An aspartate on a helix of the DNA mismatch repair protein MutL, from Alphaproteobacteria, lies at the centre of the site addressed here by an 86-residue minibinder. All structures and binding effects are computed estimates that await experimental confirmation.

Target sequence: MNNHDPQMRPVIRQLDEAAANRIAAGEVVERPASAVKELVENALDAGAARVDIAIAKGGKALIRVSDDGCGMAAQDLPLALARHATSKIDGSDLLDIRSFGFRGEALPSLGAVGRLSITSRAAGHDGAQIAVTGGRIGPVKPAAGNRGTMVELRDLFFATPARLKFLRSDRAETQAVAEAVRRLAMAEPYVGFTLTDEDEGRVLFRADAEQGELFGALQTRLARVMGRDFIDNALLIDATRDGITLTGFAALPTYSRGAAVAQHLYVNGRPVRDKLLTGALRAGYMDVLASGRHPAAVLFLTCDPHQVDVNVHPAKAEVRFREPGIARGLVVSALRHALAGAGHRASTTVAAAALGGGAS

Starting binder: MDEFFRLLDRFAREARDDALFNFALRRVRYFFLSALSGRNPGHAFRAFRRFADRHGDRYSPANQRRLRELLRLFERLLRRRLRRRR

Modelled complex:
């Protein structure tokens, strides 16, 4: 009796996991841009210095993300698809890597709602490929390739046609993908990015990897993404309190926007849309912005990962701080300090010019 | 630098039955080797921190402590190497 082969596992168990994965994916993957974001973040987690993204039909037909990071050996490919791993080992680890996806892991969720393939090669190992279609994990196969990983997601929502129907136009989804890539690129000045629209053979976004010290590299990257006029009108933020550090660039009030479209906030390198931090940004500008104006800023909050939970609501990119008052207070005080300094210098310059007629 | 590889190998043996954590250790080895190449050691360390931040809660408390110990040693050795080049 030779029925201990993992391929002889009950079909009911695999179907139950696929259904659970589709439910979880509905809570995490809303649109092509969400998928691109997660795949690019996986490339960054692999230590990539270069990430190449290609899409077709706004990402509905194709999303491809290639990186030059560490890659994976064949034995590691099924582990990359694990939603929840236990450290408890009972001799069936490969059979237990398929878990229910409620932890924000992207790859299992994407394999549930599209045709996913992963081609990867780690140094010292042969290249390998695995495919996931509608939550069903296929076998690991040999594949050729350079060090790194290529992930392809095709036919997004093919198994859930109602969700495909609610996506916006190909152009609107393409624009959302480009915005997601730009936001990730701002946090990673030492990583090169290229986004290509395969339908037209067009490069939608390119930013070369920067070199040098961090603030200079970040400034150059932000000039590429946000525009030189943002950098020319921005104050450097660099403040630390109670083990939490805030860095980045905050524009002078005269560079305000008519809508909240230039507010980019990051926690430990991850883009967030968090009410606490957005409110803190607004509070820092409260006394210096006219009604209906919104600040422009790119701010990076760095803290001990145990002080923040970044998986509260993956689709909304919200976080939960252990000490929210400290995080908020740092943002508000750092902004007020920087803005007060800028206002003082401008006031002094104007007064000197009025009195002396020559101070610039 | 042999110190980091010795610690890494010890943790791999101690946790040899934890396939997910041993996958993590192979990636940590890559980050350290990348830092030793000298092209961008700061990037390699930031990649390790990013990985640990995004995936660290997937591991047992013992393996989370091992990961933090590796991170501290990596940073210490990197700082020491950069000072010697001045």
């Amino acid at each position: 009796m030779n029925n201990h082969d993992p391929q002889m596992r009950p079909v009911i168990r695999q179907l139950d996991e696929a259904a659970a994965n589709r439910i979880a994916a509905g809570e995490v993957v809303e649109r092509p841009a969400s998928a691109v974001k997660e795949l690019v973040e996986n490339a960054l987690d692999a230590g990539a210095a270069r990430v190449d993204i290609a899409i077709a039909k706004g990402g509905k037909a194709l999303i491809r993300v290639s990186d030059d990071g560490c890659g994976m050996a064949a034995q590691d490919l099924p582990l990359a698809l694990a939603r929840h791993a236990t450290s408890k080992i009972d001799g069936s680890d490969l059979l237990d890597i398929r878990s229910f996806g409620f932890r924000g892991e992207a790859l299992p969720s994407l394999g549930a709602v599209g045709r996913l393939s992963i081609t990867s090669r780690a140094a010292g190992h042969d290249g390998a490929q695995i495919a996931v279609t509608g939550g069903r994990i296929g076998p690991v196969k040999p594949a050729a390739g350079n060090r790194g990983t290529m992930v392809e997601l095709r036919d997004l929502f093919f198994a859930t046609p109602a969700r495909l129907k609610f996506l916006r136009s190909d152009r609107a989804e393409t624009q959302a993908v480009a915005e997601a890539v730009r936001r990730l690129a701002m946090a990673e000045p030492y990583v090169g990015f290229t986004l290509t629209d395969e339908d037209e053979g067009r490069v939608l976004f390119r930013a070369d990897a920067e070199q040098g010290e961090l603030f200079g590299a970040l400034q150059t990257r932000l000039a590429r993404v946000m525009g030189r006029d943002f950098i020319d009108n921005a104050l450097l933020i660099d403040a630390t309190r109670d083990g939490i550090t805030l860095t980045g660039f905050a524009a002078l009030p005269t560079y305000s926007r008519g809508a909240a479209v230039a507010q980019h906030l990051y926690v430990n390198g991850r883009p967030v849309r968090d009410k606490l931090l957005t409110g803190a940004l607004r509070a820092g500008y409260m006394d210096v912005l006219a009604s209906g104006r919104h600040p422009a800023a790119v701010l990076f909050l760095t803290c001990d990962p145990h002080q923040v939970d970044v998986n509260v609501h993956p689709a909304k990119a919200e976080v939960r701080f252990r000490e929210p008052g400290i995080a908020r207070g740092l943002v508000v005080s750092a902004l007020r300090h920087a803005l007060a300094g800028a206002g003082h210098r401008a006031s002094t310059t104007v007064a000197a010019a009025a009195l002396g007629g020559g101070a610039s | 630098m042999d110190e980091f590889f010795r610690l890494l190998d010890r943790f791999a043996r101690e946790a040899r039955d934890d396939a997910l954590f041993n996958f993590a250790l192979r990636r940590v080895r890559y980050f350290f080797l990348s830092a030793l190449s000298g092209r961008n050691p700061g990037h390699a360390f930031r990649a390790f921190r990013r990985f640990a931040d995004r995936h660290g809660d997937r591991y047992s408390p013992a393996n989370q402590r091992r990961l933090r110990e590796l991170l501290r040693l990596f940073e210490r050795l990197l700082r020491r190497r950069l000072r010697r080049r001045r």

That aspartate, Asp45, forms an acidic patch with target Glu41 and Glu188, facing Arg50, Arg54 and His55 on binder helix 3. Binder helix 2 lies across target Ala46, Cys70 and Met72. Each variant is made from the best design so far, the incumbent, and all mutations are in the binder.

Arg27Tyr + Ser60Thr changes a helix 2 arginine resting on target Ala46 and Cys70, and a loop serine grazing target Ser87. In this variant, predicted recognition of the target is far poorer than in the starting design. Tyr27 meets target Cys70, Met72, Phe102 and Arg103 in a shifted pose, while Thr60 has no lasting partner. Binder Tyr30 loses target Gly69 and Arg147, suggesting that the new packing comes at the expense of the old.

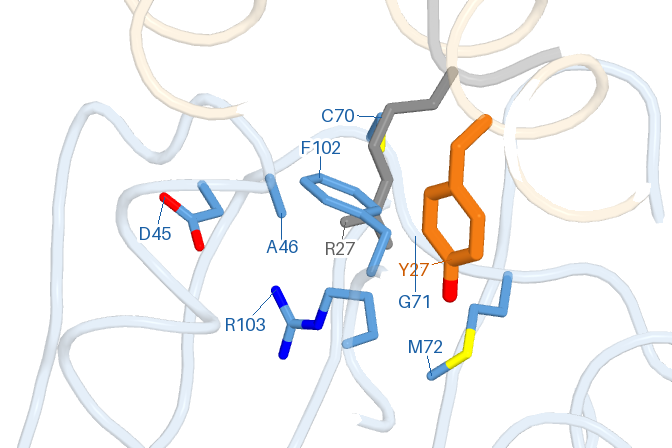
Arg27Tyr, with the old side chain gray, the new one orange, and target residues including Cys70, Met72 and Phe102 blue. Dashes in these pictures mark polar contacts in a single prediction; the text goes by what most predictions agree on, which may be fewer bonds.

Arg27Asp + Arg46Pro alters the same arginine and another, on helix 3, that lies against target Tyr190. Much weaker binding is computed, and no reliable pose emerges. A carboxylate near target Asp45 and a proline within a helix are both plausible causes.

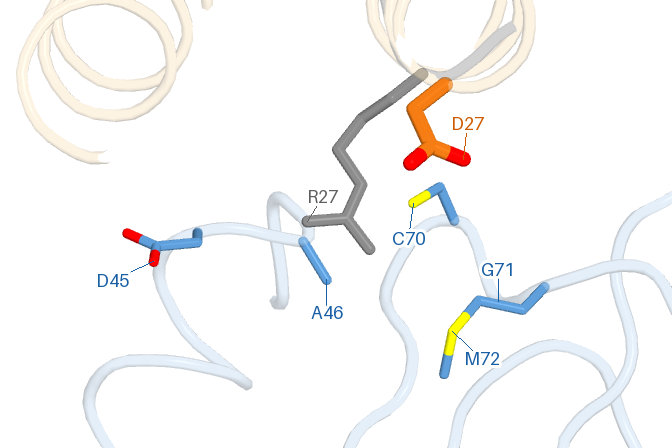
Arg27Asp overlaid on the incumbent's pose, near target Asp45, Ala46 and Cys70.

Ala19Asp + Ala47Glu replaces a helix 2 alanine brushing target Leu79 and a helix 3 alanine brushing target Leu44, Asp45 and Gly47. The binder is now predicted to bind far less readily. It cannot be placed with confidence, perhaps because Glu47 forces bulk and negative charge against the acidic patch.

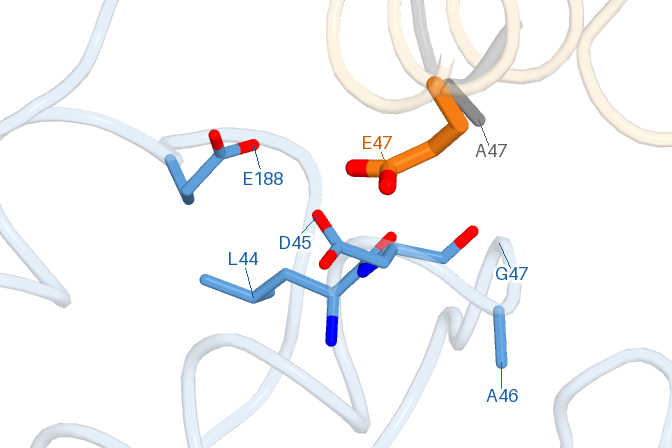
Ala47Glu overlaid on the incumbent's pose, beside target Leu44, Asp45 and Glu188.

Arg27Tyr + Arg50Tyr pairs the earlier tyrosine with a change at Arg50, which forms salt bridges to target Glu41, Asp45 and Glu188. The pair leaves the design a much weaker predicted binder. Its pose is uncertain, but a neutral ring could not replace those salt bridges.

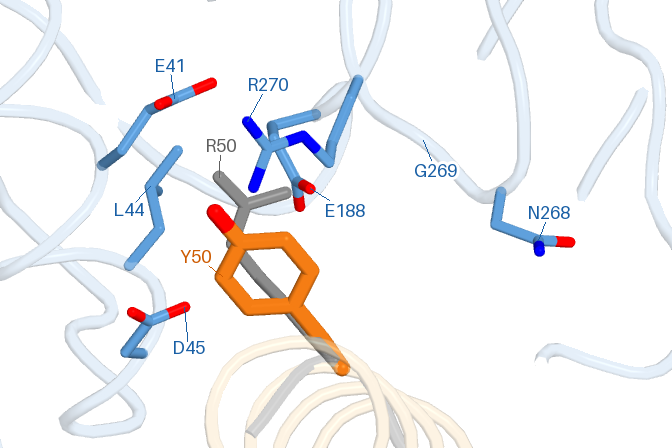
Arg50Tyr overlaid on the incumbent's pose, among target Glu41, Asp45 and Glu188.

Arg27Asn + Arg46Tyr exchanges the arginines that contact target Ala46 and Cys70, and target Tyr190, respectively. Modelled recognition is far poorer than in the incumbent. No dependable pose explains this, although losing positive charge near an acidic surface may contribute.

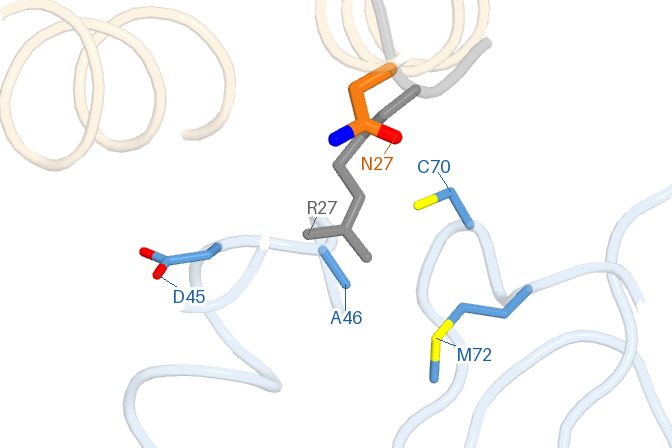
Arg27Asn with target Asp45, Ala46, Cys70 and Met72.

Arg50Lys + Phe51Asp changes the salt-bridging arginine and its helix 3 neighbour, which lightly touches target Asp45. The computed result is much weaker binding, without a well-defined complex. Lysine keeps the charge but lacks arginine's broad hydrogen-bonding group, and Asp51 may repel target Asp45.

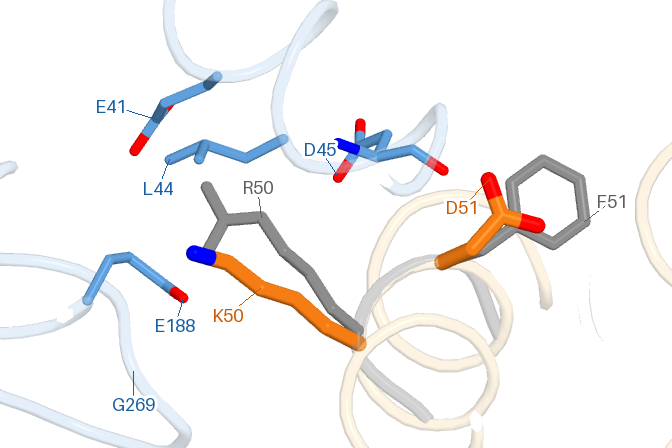
Arg50Lys + Phe51Asp overlaid on the incumbent's pose, near target Glu41, Asp45 and Glu188.

Leu20Asp + Phe23Ala acts on helix 2, where Leu20 contacts target Ala85 and Phe23 covers target Met72, Asp76 and Leu79. The binder is expected to engage the target far less readily. Its placement is unresolved, and the loss of hydrophobic surface is a likely reason.

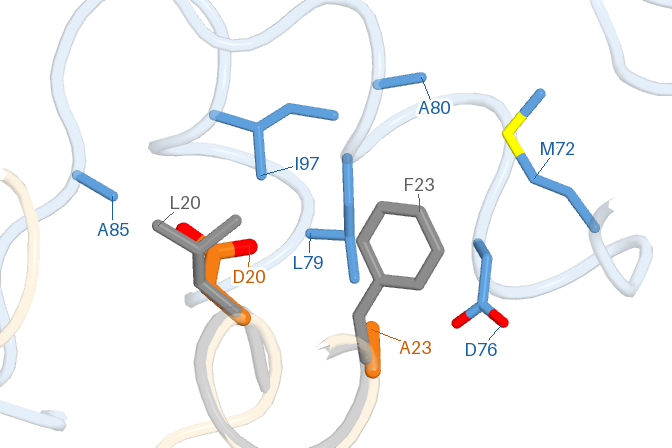
Leu20Asp + Phe23Ala overlaid on the incumbent's pose, with target Met72, Leu79 and Ala85.

Asp18Phe + Asp53Tyr replaces a loop aspartate against target Ser87 and a helix 3 aspartate against target Pro305. This makes the design a stronger predicted binder, and it becomes the incumbent. The pose shifts: Tyr53 lies against target Asn268 and Pro305, binder His43 gains a hydrogen bond to the backbone of target Gly47, and Phe18 has no stable contact. Aromatic packing on proline may help, as may shedding negative charge.

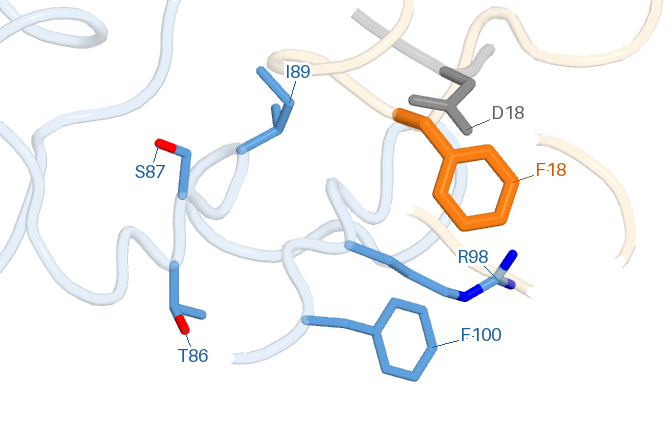
Asp18Phe with target Ser87, Ile89, Arg98 and Phe100.

Arg27Phe + Asp57Phe changes the arginine over target Ala46 and Cys70, and a helix 3 aspartate with no persistent partner. Predicted recognition is far poorer than in the new incumbent. No trustworthy pose results, but a phenyl ring may be a poor substitute for a positive charge near target Asp45.

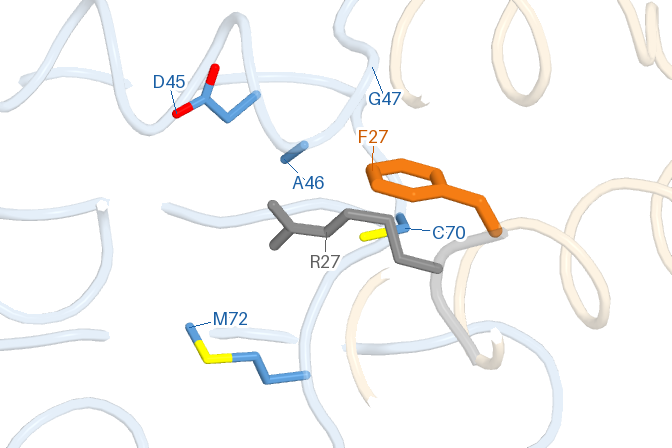
Arg27Phe with target Asp45, Ala46, Gly47 and Cys70.

Tyr30Phe + Arg58Ser alters a helix 2 tyrosine that rests on target Gly69 and Cys70 and hydrogen-bonds to target Arg147, and shortens a helix 3 arginine touching target Glu105. Tighter binding is computed, and both mutations are carried forward. Phe30 packs against the same residues, so the hydroxyl appears dispensable, while Ser58 only skims target Phe102. In a shifted pose, binder Arg27, Phe31 and Asn40 gain target Asp45, Gly47 and Tyr190, respectively. These gains may outweigh the loss of the recent His43 hydrogen bond and of binder Phe23's contact with target Leu79.

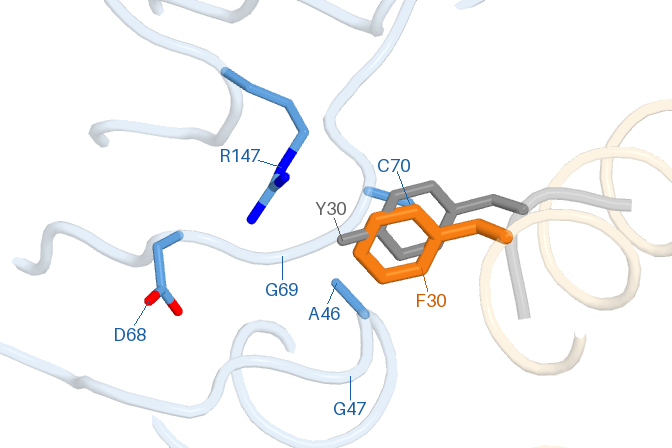
Tyr30Phe beside target Gly69, Cys70 and Arg147.

Phe30Met + Arg50Thr replaces that ring and the arginine now bridging target Asp45 and Glu188. The binder is predicted to bind far less readily, and its position is uncertain. Short, neutral threonine cannot form the salt bridges, which is probably costly, though the flexible methionine may also contribute.

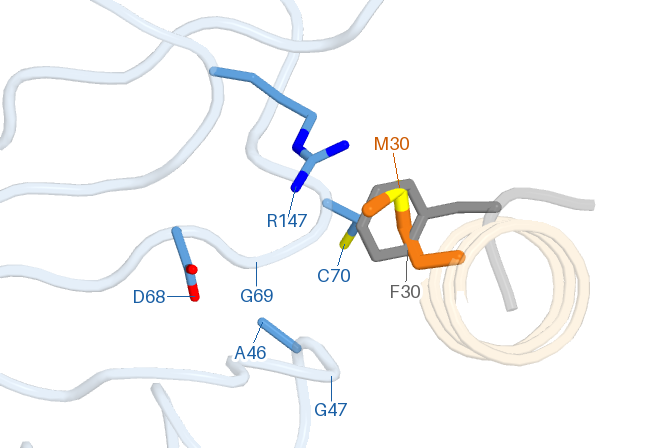
Phe30Met with target Gly69, Cys70 and Arg147.

Leu20Tyr + Gly42Glu changes a leucine that now just reaches target Phe100 and Gly101, and a helix 3 glycine without a regular contact. The pair yields a stronger predicted binder, which becomes the incumbent. Tyr20 nestles among target Leu79, Asp96, Ile97, Ser99 and Phe100, Glu42 meets target Tyr190, and binder Tyr59 gains target Asp96. The ring plausibly fills space that leucine left open, although its effect is not separated from that of Glu42.

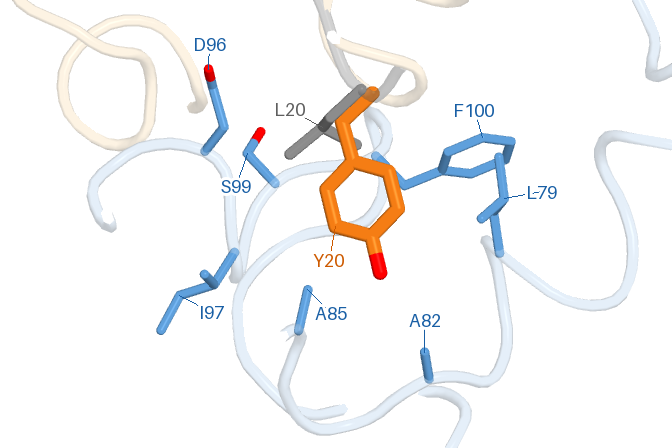
Leu20Tyr among target Leu79, Asp96, Ile97, Ser99 and Phe100.

Arg27Phe + Gly56Leu replaces an arginine that now hydrogen-bonds to the backbone of target Asp45, along with a helix 3 glycine lacking a steady partner. In this variant, modelled recognition is poorer than in the incumbent. Phe27 keeps target Ala46 and Cys70 but loses Asp45. Leu56 reaches target Pro305, binder Phe51 meets target Asp45 and binder Arg68 pairs with target Asp304, apparently without making up the difference.

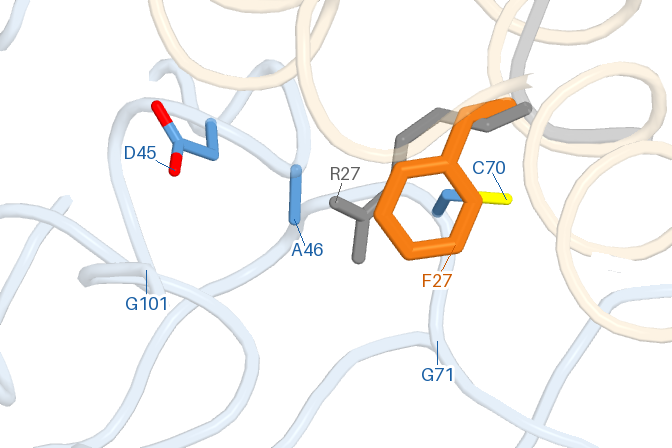
Arg27Phe near target Asp45, Ala46, Cys70 and Gly101.

Phe23Val + Asp57Phe changes the ring against target Met72, Asp76 and Phe100, and an aspartate now grazing target Arg103 and Asn311. Computed binding is essentially unaltered, and the incumbent stays. Val23 retains only target Asp76, while Phe57 gains target Pro305 and His306. The loss and gain may cancel, or both may be minor.

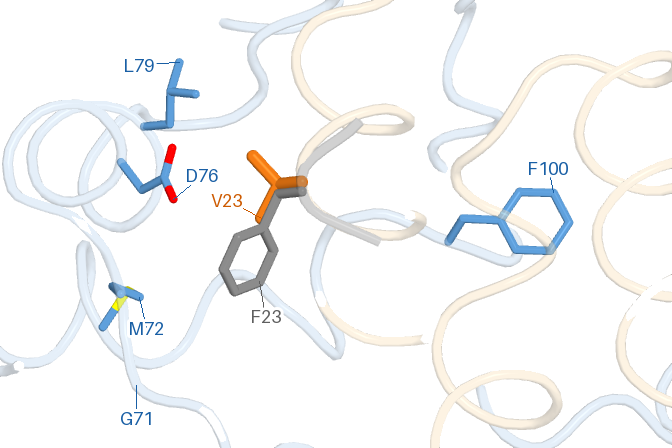
Phe23Val with target Met72, Asp76, Leu79 and Phe100.

Arg27Phe + Arg49Gln exchanges the arginine on target Asp45, Ala46 and Cys70, and a helix 3 arginine in marginal contact with target Thr302. The binder is expected to bind far less readily. Phe27 again loses target Asp45 and Gln49 has no consistent contact, though binder Tyr53 picks up target Thr302. The lost hydrogen bond and reduced positive charge may together explain the drop.

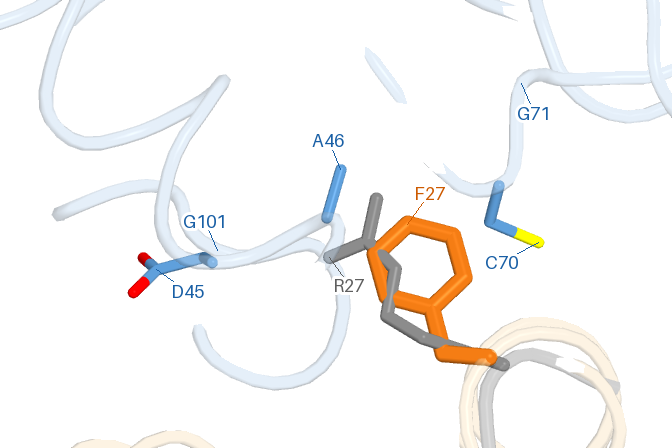
Arg27Phe beside target Asp45, Ala46, Cys70 and Gly71.

The best design overall carries Asp18Phe + Leu20Tyr + Tyr30Phe + Gly42Glu + Asp53Tyr + Arg58Ser. It has a confidently modelled interface and is predicted to bind far better than the start.

Final binder: MDEFFRLLDRFAREARDFAYFNFALRRVRFFFLSALSGRNPEHAFRAFRRFAYRHGDSYSPANQRRLRELLRLFERLLRRRLRRRR

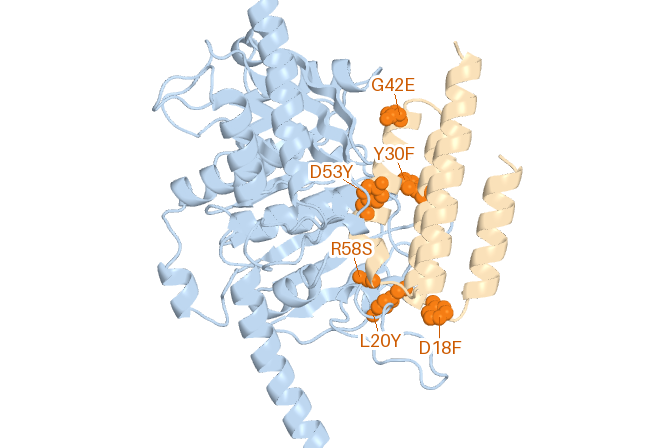
The final complex, with the target pale blue, the binder pale orange and side chains that differ from the start as orange spheres.

The predictions favor a binder that surrounds target Asp45 with positive charges and hydrogen-bond donors. Binder Arg50 and Arg54 form salt bridges to the acidic patch, His55 hydrogen-bonds to Asp45, and Arg27 reaches its backbone. Nearby, binder His43 and Arg46 hydrogen-bond to the target backbone and rest on target Tyr190. Around this core, the favored side chains are aromatic: binder Tyr20 against the target loop from Asp96 to Phe100, Phe30 over target Gly69 and Cys70, and Tyr53 on target Pro305. Binder position 23 accepts valine in place of phenylalanine, at least alongside Phe57.

The predictions disfavor replacing binder Arg27, Arg46 or Arg50, stripping the hydrophobic side chains from positions 20 and 23 together, and placing acids at positions 27, 47 or 51, close to target Asp45. An acid is accommodated at binder position 42, beside target Tyr190. Because every mutation is tested with a partner, these preferences for individual positions remain inferences.